Mutating an antibody against an archaeal TusA family sulfurtransferase

Target, a sulfurtransferase TusA family protein from Archaea (residues unprefixed): MPDRGEGFPRPTKTLDCIGLYCPEPVFRTREEISMVQVGQVLEVLADDPAFESDMRSWAKHSGHEVLSVEKVDGKFRFLIRRIM

Starting antibody Fv (heavy chain H:, light chain L:, each numbered sequentially): VH: QVQLQQPGAELVKPGTSMKLSCKASGYTFTSHYMHWVKQRPGQGLEWIGMIYPDVGTAKYNENFKSKATLTVDKSSSTAYMQFSSLTSEDSAVYYCVRLYFDVLNLNVYFDYWGQGTTLTVSS VL: DIVLTQSPASLAVSLGQRATISCRASESVTSAGISLLHWYQQKPGQPPKLLIFRGSILQSGIPVRFSGSGSRTDFTLTINPVEADDVATYYCHQARSSPTTFGSGTKLEIK

The two are predicted to dock like this:
């Protein structure tokens, strides 16, 4: 089946933060994003209700790019591109 | 200006249930986690759990999952902790405490504490 | 769970001298150079009050005679010089990992 060109690159790595709460998901994401190469994408899974707001604020300040956020049944899937 | 108001003392009998209140003022109630901490006389501090008032999601220390239920009433900016079936081991001071979180600097700590409710469970 | 072990459990210090309080964590509470280890002061009949956050940063309104140092698993609170107002119990607190935990406390007295 041809790809419809959804525009999101496949993540290089997945960080699973389900069950963790503030500040742990953000803290782990900061650590993990430094371990992928510039231009690569980190997928972060979380169910902390404060996580989306925290992550968007942090990514904006850090200059990293939030490519997508999906929320299903209280669980978030973030795709974040590392930017130098 | 931030205040967390708790009743000073409560005296109850074993086997009853009890709901402790924590009324918040001076900040946006829905923007901060509220935590609960237990301190038995002459002893240290034990974390009970937390609640995010915006959506009412709570997380618990495993040791308190069967003892405590955390809720909020957003319209009155009040957090509650309800006990199931009290015993003398529940006699303690109970604090509500606000979590401060600055995600950019990873400043995360308990910045404002209620004065505490002294709960005495006695037959 | 991260266990925070404080030592000593109590100490008595003369006015004007130095008090040193230790907190050791069972696992690192430091990540990427940021320590989620905090110090609180609790006077009798009062709730705890934040003194130092992130191991070494002094909270607004706290006297400079309080200081903190350490990283990863070993942290120190120093009070120098000790004043009468410092009679209290001191707790360390980690916010790195769930569940958040407190040290067992160190009671400071003036001798």
């Amino acid at each position: 089946m041809p790809d419809r060109g959804e525009g999101f690159p496949r993540p290089t790595k997945t960080l699973d933060c389900i069950g963790l709460y503030c500040p742990e998901p953000v803290f782990r994401t900061r650590e993990e994003i430094s371990m992928v190469q510039v231009g690569q994408v980190l997928e972060v899974l979380a169910d902390d209700p404060a996580f989306e707001s925290d992550m968007r604020s942090w990514a904006k300040h850090s200059g990293h790019e939030v490519l997508s956020v999906e929320k299903v049944d209280g669980k978030f899937r973030f795709l974040i591109r590392r930017i130098m | 200006q931030v205040q967390l108001q708790q009743p000073g003392a409560e005296l109850v009998k074993p086997g009853t249930s009890m709901k402790l209140s924590c009324k918040a003022s001076g900040y946006t109630f829905t923007s901060h986690y509220m935590h609960w901490v237990k301190q038995r006389p002459g002893q240290g501090l034990e974390w009970i759990g937390m609640i995010y008032p915006d959506v009412g999601t709570a997380k618990y220390n495993e040791n308190f999952k069967s003892k405590a239920t955390l809720t909020v009433d957003k319209s009155s900016s009040t957090a509650y902790m309800q006990f199931s079936s009290l015993t003398s081991e529940d006699s303690a001071v109970y604090y509500c405490v606000r979590l401060y979180f600055d995600v950019l600097n990873l400043n995360v700590y308990f910045d404002y504490w209620g004065q505490g409710t002294t709960l005495t469970v006695s037959s | 769970d991260i266990v925070l072990t404080q030592s000593p459990a109590s100490l008595a210090v003369s006015l004007g001298q130095r008090a040193t309080i230790s907190c050791r964590a069972s696992e690192s509470v430091t990540s990427a150079g940021i320590s989620l280890l905090h110090w609180y002061q609790q006077k009798p009949g009062q709730p705890p009050k934040l003194l130092i956050f992130r191991g070494s940063i002094l909270q607004s309104g706290i006297p400079v005679r309080f200081s903190g140092s350490g990283s990863r698993t070993d942290f120190t609170l120093t009070i120098n010089p000790v004043e009468a107002d410092d009679v209290a119990t001191y707790y360390c607190h980690q916010a790195r990992s769930s569940p958040t935990t407190f040290g067992s406390g160190t009671k400071l007295e003036i001798k």

All structures and outcomes here are computed predictions, not laboratory measurements.

1. What does H:F101Y/H:L104F/L:L36W/L:R96L do to the starting design, our first reference? In CDR-H3, H:Phe101 rests against the target's Cys22, Pro23 and Asp54, and H:Leu104 against His61. L:Leu36 and L:Arg96 touch Phe27, and the arginine forms a salt bridge with Glu31. Result: predicted affinity falls sharply. No reliable binding arrangement emerges. Three enlarged side chains may crowd the interface, but no single mutation can be blamed.

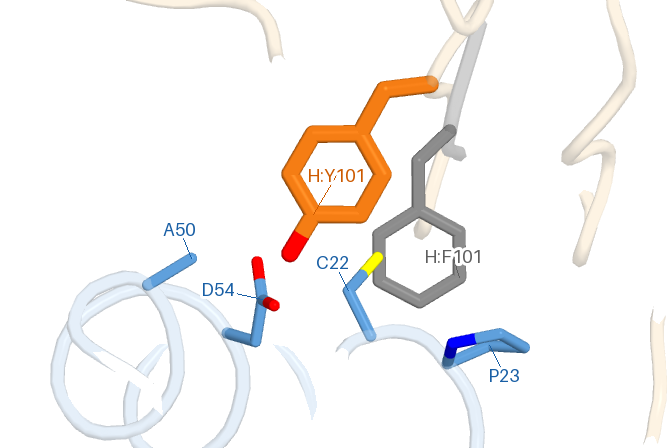
H:F101Y overlaid on the earlier pose, with the old side chain gray, the new one orange, and target Cys22, Pro23, Ala50 and Asp54 blue. Throughout, dashed lines are the polar contacts of just the one model drawn; the text counts only contacts that most of the models share.

2. How does H:Y52H/H:L104F/L:S98I/L:P99M fare? H:Tyr52 in CDR-H2 covers Pro49 and Ala50, and H:Leu104 meets His61. In CDR-L3, L:Ser98 touches Tyr21 and makes a backbone hydrogen bond to Glu24, while L:Pro99 grazes Tyr21. Result: the variant ranks lower. H:Phe104 adds Ser57, but H:His52 loses Ala50, L:Ile98 loses the hydrogen bond, and L:Met99 finds no lasting partner. The losses probably outweigh the gain.

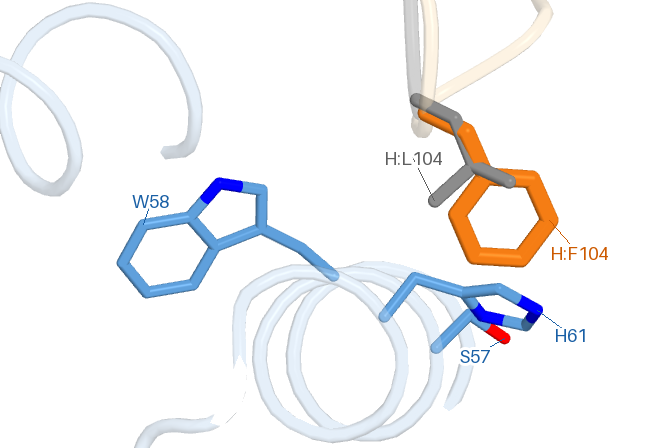
H:L104F beside target Ser57, Trp58 and His61.

3. What about H:Y52E/H:V103S/L:S31D/L:L36F? H:Tyr52 contacts Pro49 and Ala50, and H:Val103 contacts Val26 and Asp54. In CDR-L1, L:Ser31 and L:Leu36 meet Phe27, with the serine also hydrogen-bonding to Glu31. Result: predicted affinity is far lower. The complex cannot be modelled with confidence. One possible cause is repulsion between L:Asp31 and the target's Glu31.

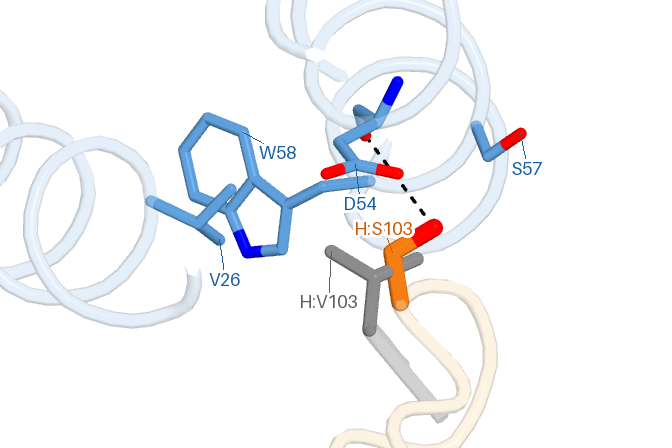
H:V103S with target Val26, Asp54, Ser57 and Trp58.

4. What follows from L:L36V alone, which shortens a side chain lying against Phe27? Result: predicted affinity rises, and this becomes the reference. Valine still touches Phe27, L:Ser31 and L:Ala32 gain backbone hydrogen bonds to Arg30, and H:Leu104 reaches Ser57. The smaller residue may let CDR-L1 settle closer to the target helix.

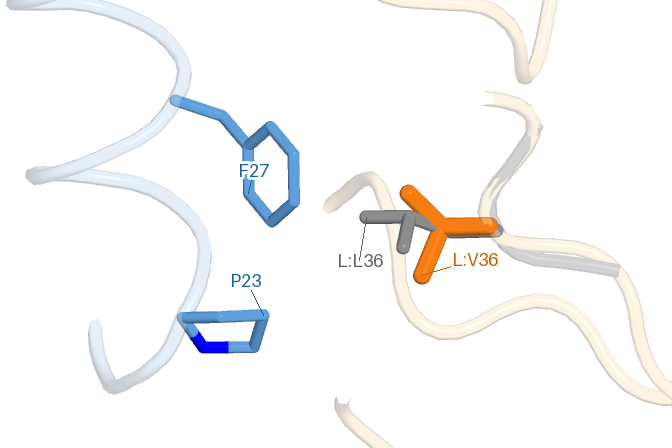
L:L36V near target Pro23 and Phe27.

5. How does H:Y52I/H:K59V/H:V103L/L:V36L compare? H:Tyr52 covers Pro49 and Ala50, H:Lys59 touches Tyr21 and pairs with Asp47, H:Val103 meets Val26 and Asp54, and L:Val36 meets Phe27. Result: it ranks far lower. The antibody shifts, the Asp47 salt bridge disappears, and H:Tyr33 leaves Cys22, Asp48 and Ala50 to hydrogen-bond with Asp54. H:Leu103 reaches Trp58, but that seemingly cannot offset the rearrangement and the reversal of the previous round.

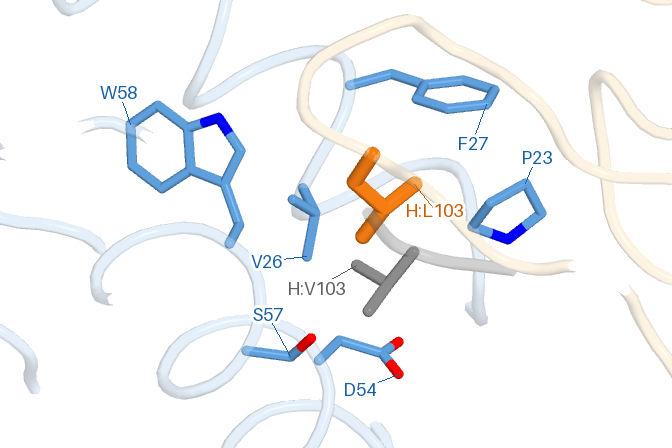
H:V103L among target Val26, Asp54, Ser57 and Trp58.

6. What happens with H:F101I? In the reference, the phenylalanine ring lies against Cys22, Pro23, Val26 and Asp54. Result: the mutation is predicted to diminish binding greatly. Isoleucine keeps only Cys22 and Pro23, and the light chain's backbone hydrogen bonds to Arg30 vanish. Hydrophobicity alone appears insufficient, as a branched side chain lacks the ring's reach and flat face.

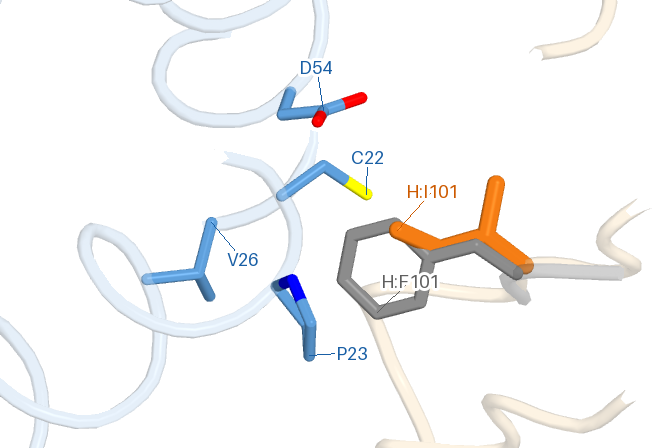
H:F101I with target Cys22, Pro23, Val26 and Asp54.

7. Where does H:T57I/H:F101Y land? H:Thr57 in CDR-H2 touches Pro49, while H:Phe101 spans Cys22, Pro23, Val26 and Asp54. Result: predicted affinity is lower. H:Ile57 retains Pro49, and H:Tyr101 hydrogen-bonds to Asp54 but loses Val26. L:Ser31 also loses its bond to Arg30. Accommodating the hydroxyl may cost more than its hydrogen bond repays, though this round cannot separate the two mutations.

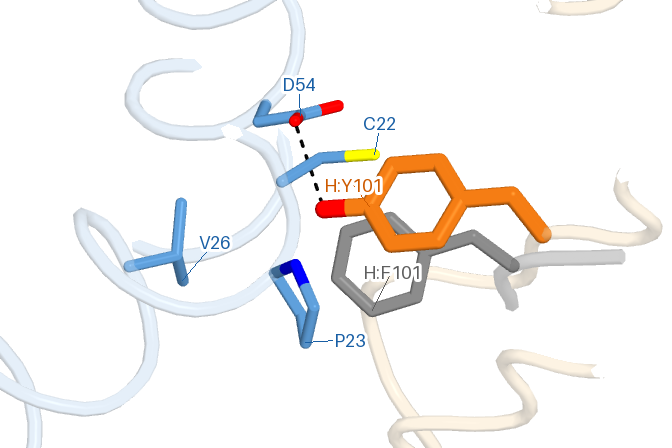
H:F101Y beside target Cys22, Pro23, Val26 and Asp54.

8. What is the effect of H:K59Y/H:L106Y/L:S31M/L:R96F? H:Lys59 touches Tyr21 and pairs with Asp47, and H:Leu106 lies on Phe27 and Arg30. L:Ser31 touches Phe27 and hydrogen-bonds to Arg30 and Glu31, while L:Arg96 pairs with Glu24 and Glu31. Result: the design ranks lower. H:Tyr59 adds Pro49, H:Tyr106 hydrogen-bonds to Arg30, and L:Phe96 meets Phe27. These gains may not cover the loss of the salt bridges and the serine's hydrogen bonds.

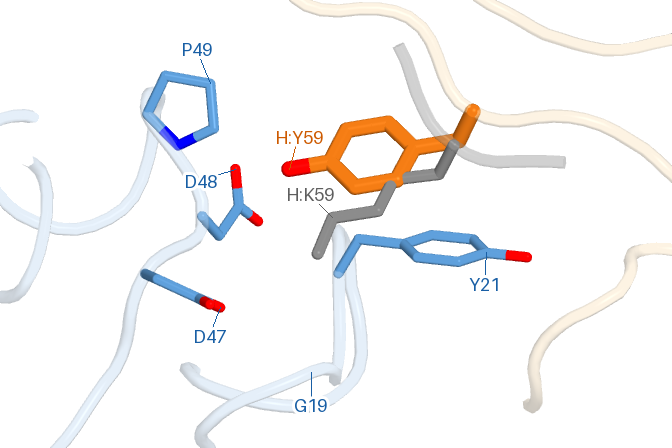
H:K59Y near target Tyr21, Asp47 and Pro49.

9. What does L:A32Y/L:R96M change? L:Ala32 has a backbone hydrogen bond to Arg30, and L:Arg96 bridges Glu24 and Glu31 while sitting near the similarly charged Arg28. Result: predicted affinity holds about level, so the reference stays. L:Tyr32 adds contacts with Glu31 and Ser34, including a hydrogen bond to the latter, and L:Met96 leans on Phe27. New contacts and reduced repulsion may balance the lost salt bridges.

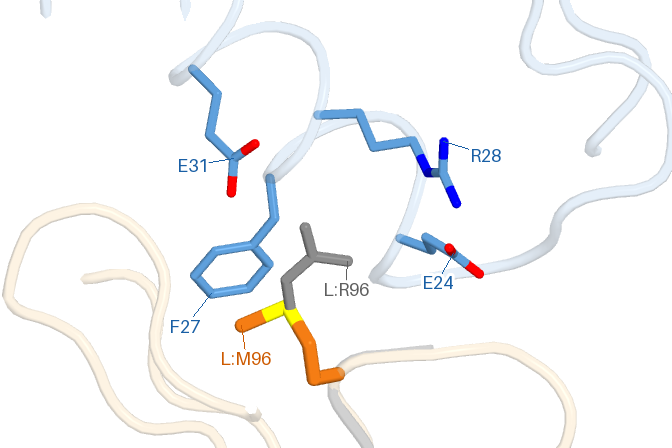
L:R96M with target Glu24, Phe27, Arg28 and Glu31.

10. How does the complex respond to H:M50Y/H:L106F/L:I34E/L:S98Y? H:Met50 touches Tyr21, H:Leu106 and L:Ile34 both meet Phe27 and Arg30, and L:Ser98 hydrogen-bonds to Glu24 and the Tyr21 backbone. Result: predicted affinity falls steeply. H:Tyr50 bonds to Asp48 and the Cys22 backbone, but H:Tyr33 loses its own bond to Asp48. L:Glu34 makes no stable contact, and L:Tyr98 keeps only the backbone hydrogen bond to Glu24 while still touching Tyr21. Displaced polar partners and lost hydrophobic packing plausibly both contribute.

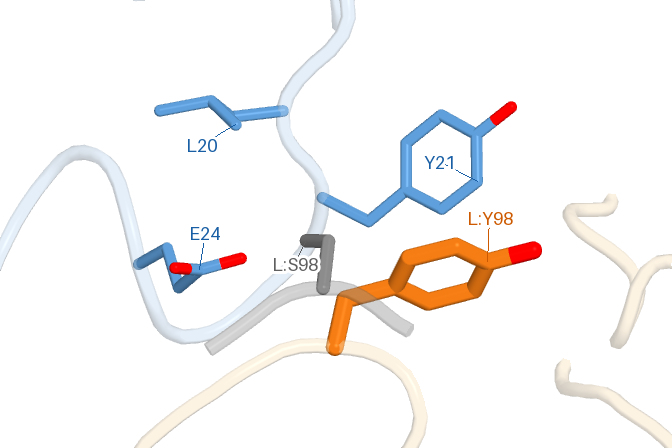
L:S98Y beside target Leu20, Tyr21 and Glu24.

11. What comes of H:Y52S, which removes the ring over Pro49 and Ala50? Result: the ranking is essentially unchanged, and the mutation is not kept. Serine retains Pro49, while H:Tyr33 gains a hydrogen bond to the Ala50 backbone. The ring seems dispensable, perhaps because its neighbor compensates.

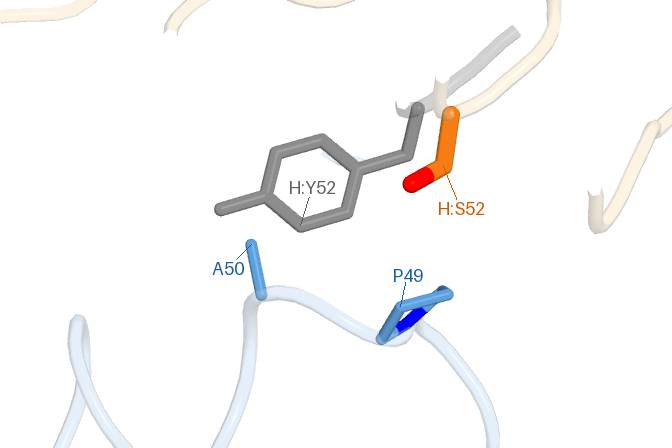
H:Y52S with target Pro49 and Ala50.

12. How about H:L104I/L:A32L? H:Leu104 touches Ser57 and His61, and L:Ala32 offers just its backbone bond to Arg30. Result: the pair is predicted to boost binding, and both join the reference. H:Ile104 keeps the same partners, while L:Leu32 preserves the bond and nestles against Arg30 and Glu31. That added packing is a plausible explanation, although neither mutation is tested alone.

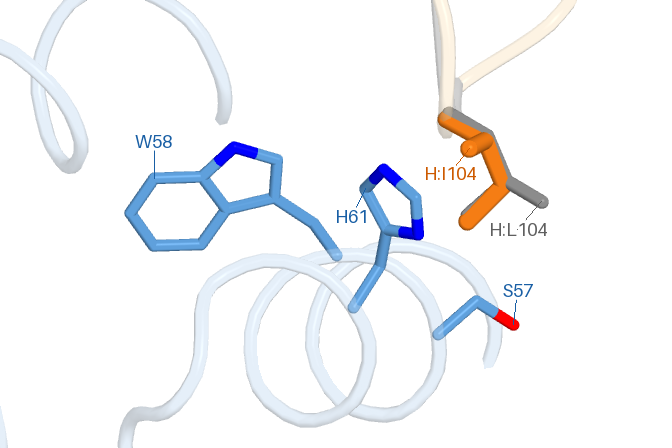
H:L104I near target Ser57, Trp58 and His61.

13. Where does H:Y52F/L:I34E/L:S97G/L:T100S rank? H:Tyr52 covers Pro49 and Ala50, and L:Ile34 rests on Phe27 and Arg30. L:Ser97 only brushes Glu24 and Arg28, as L:Thr100 does Tyr21. Result: it ranks lower. H:Phe52 keeps both partners, but L:Glu34 leaves Phe27 and hardly reaches Arg30. L:Gly97 skims Glu24, and L:Ser100 has no persistent contact. As in round 10, losing the isoleucine's packing is a suspect.

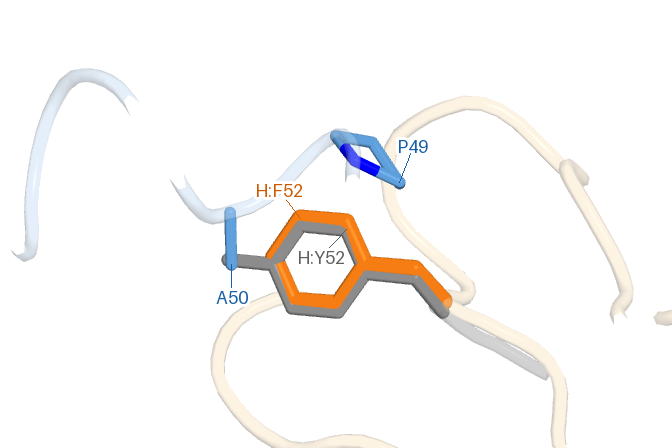
H:Y52F beside target Pro49 and Ala50.

14. What does H:D54E/H:V103K/H:I104E/L:P99Y do? H:Asp54 has no regular partner, H:Val103 touches the target's Val26 and Asp54, H:Ile104 meets Ser57 and His61, and L:Pro99 grazes Tyr21. Result: predicted affinity is higher, and all four enter the reference. H:Lys103 forms a salt bridge with the target's Asp54 and lies along Ser57 and Trp58. H:Glu104 keeps His61, while H:Glu54 and L:Tyr99 make no lasting contact. Elsewhere, H:Lys59 trades Asp47 for the Gly19 backbone. The long hydrocarbon stem and positive tip of H:Lys103 probably suit an aromatic residue beside an acid, but its contribution is not isolated.

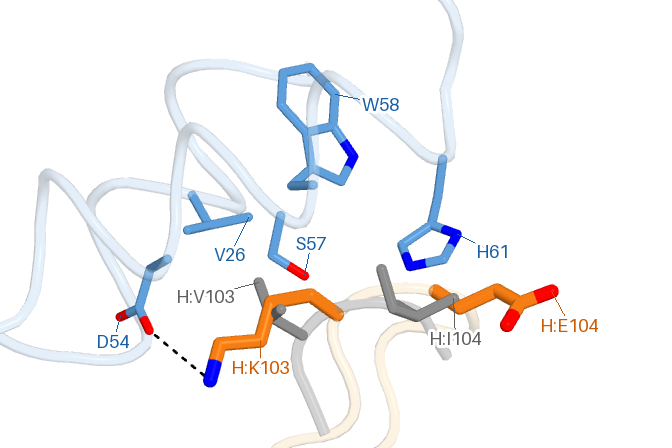
H:V103K/H:I104E with target Val26, Asp54, Ser57, Trp58 and His61.

15. How does H:F101Y behave on its own? The phenylalanine still contacts Cys22, Pro23, Val26 and Asp54. Result: predicted affinity falls a long way. Tyrosine loses Pro23 and Val26, and H:Lys103 slips off Trp58. Together with rounds 6 and 7, this suggests a snug site that accepts a phenyl ring but has little room for an added hydroxyl.

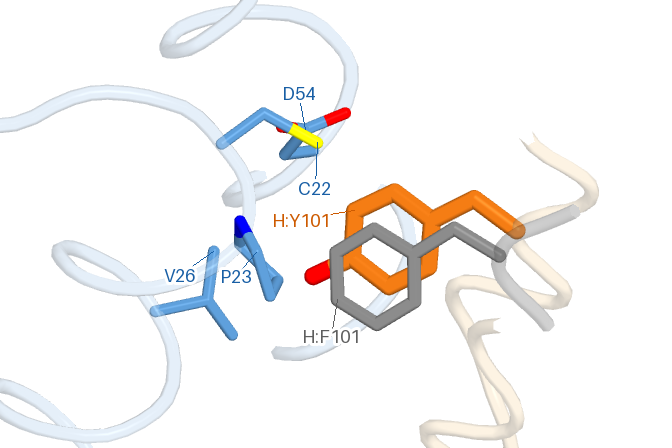
H:F101Y among target Cys22, Pro23, Val26 and Asp54.

16. What happens when H:E104R reverses the charge of the residue touching His61? Result: predicted affinity stays about the same, and the reference keeps glutamate. Arginine also lies against His61, suggesting that charge matters little here.

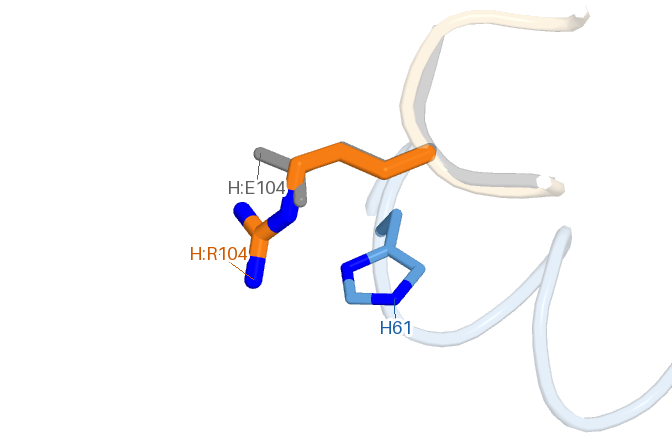
H:E104R next to target His61.

The best design is the round 14 reference, carrying H:D54E/H:V103K/H:L104E/L:A32L/L:L36V/L:P99Y. It ranks far higher than the start, and its interface is predicted with confidence.

Final sequence: VH: QVQLQQPGAELVKPGTSMKLSCKASGYTFTSHYMHWVKQRPGQGLEWIGMIYPEVGTAKYNENFKSKATLTVDKSSSTAYMQFSSLTSEDSAVYYCVRLYFDKENLNVYFDYWGQGTTLTVSS VL: DIVLTQSPASLAVSLGQRATISCRASESVTSLGISVLHWYQQKPGQPPKLLIFRGSILQSGIPVRFSGSGSRTDFTLTINPVEADDVATYYCHQARSSYTTFGSGTKLEIK

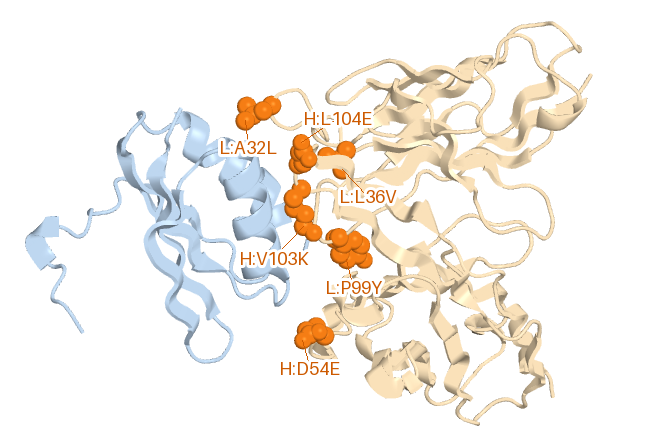
The whole final complex, with the target pale blue, the binder pale orange and side chains that differ from the start as orange spheres.

What does this target want from a binder? Most clearly, the predictions favor H:Phe101 against Cys22, Pro23, Val26 and Asp54. Around Phe27 and Arg30 they favor aliphatic side chains: a compact L:Val36, which helps on its own, accompanied by L:Leu32, L:Ile34 and H:Leu106. The best design also sets H:Lys103 against Asp54 and Trp58, and retains hydrogen bonds from H:Tyr33, L:Ser31 and L:Ser98 to the acidic Asp48, Glu31 and Glu24, respectively. There is more latitude at H:52 and H:104, and possibly at L:96.

The predictions argue most firmly against isoleucine or tyrosine at H:101. Glutamate at L:34, aromatic residues at L:36 and bulky replacements for L:Ser98 also look best avoided, although those appear only in combination with other mutations.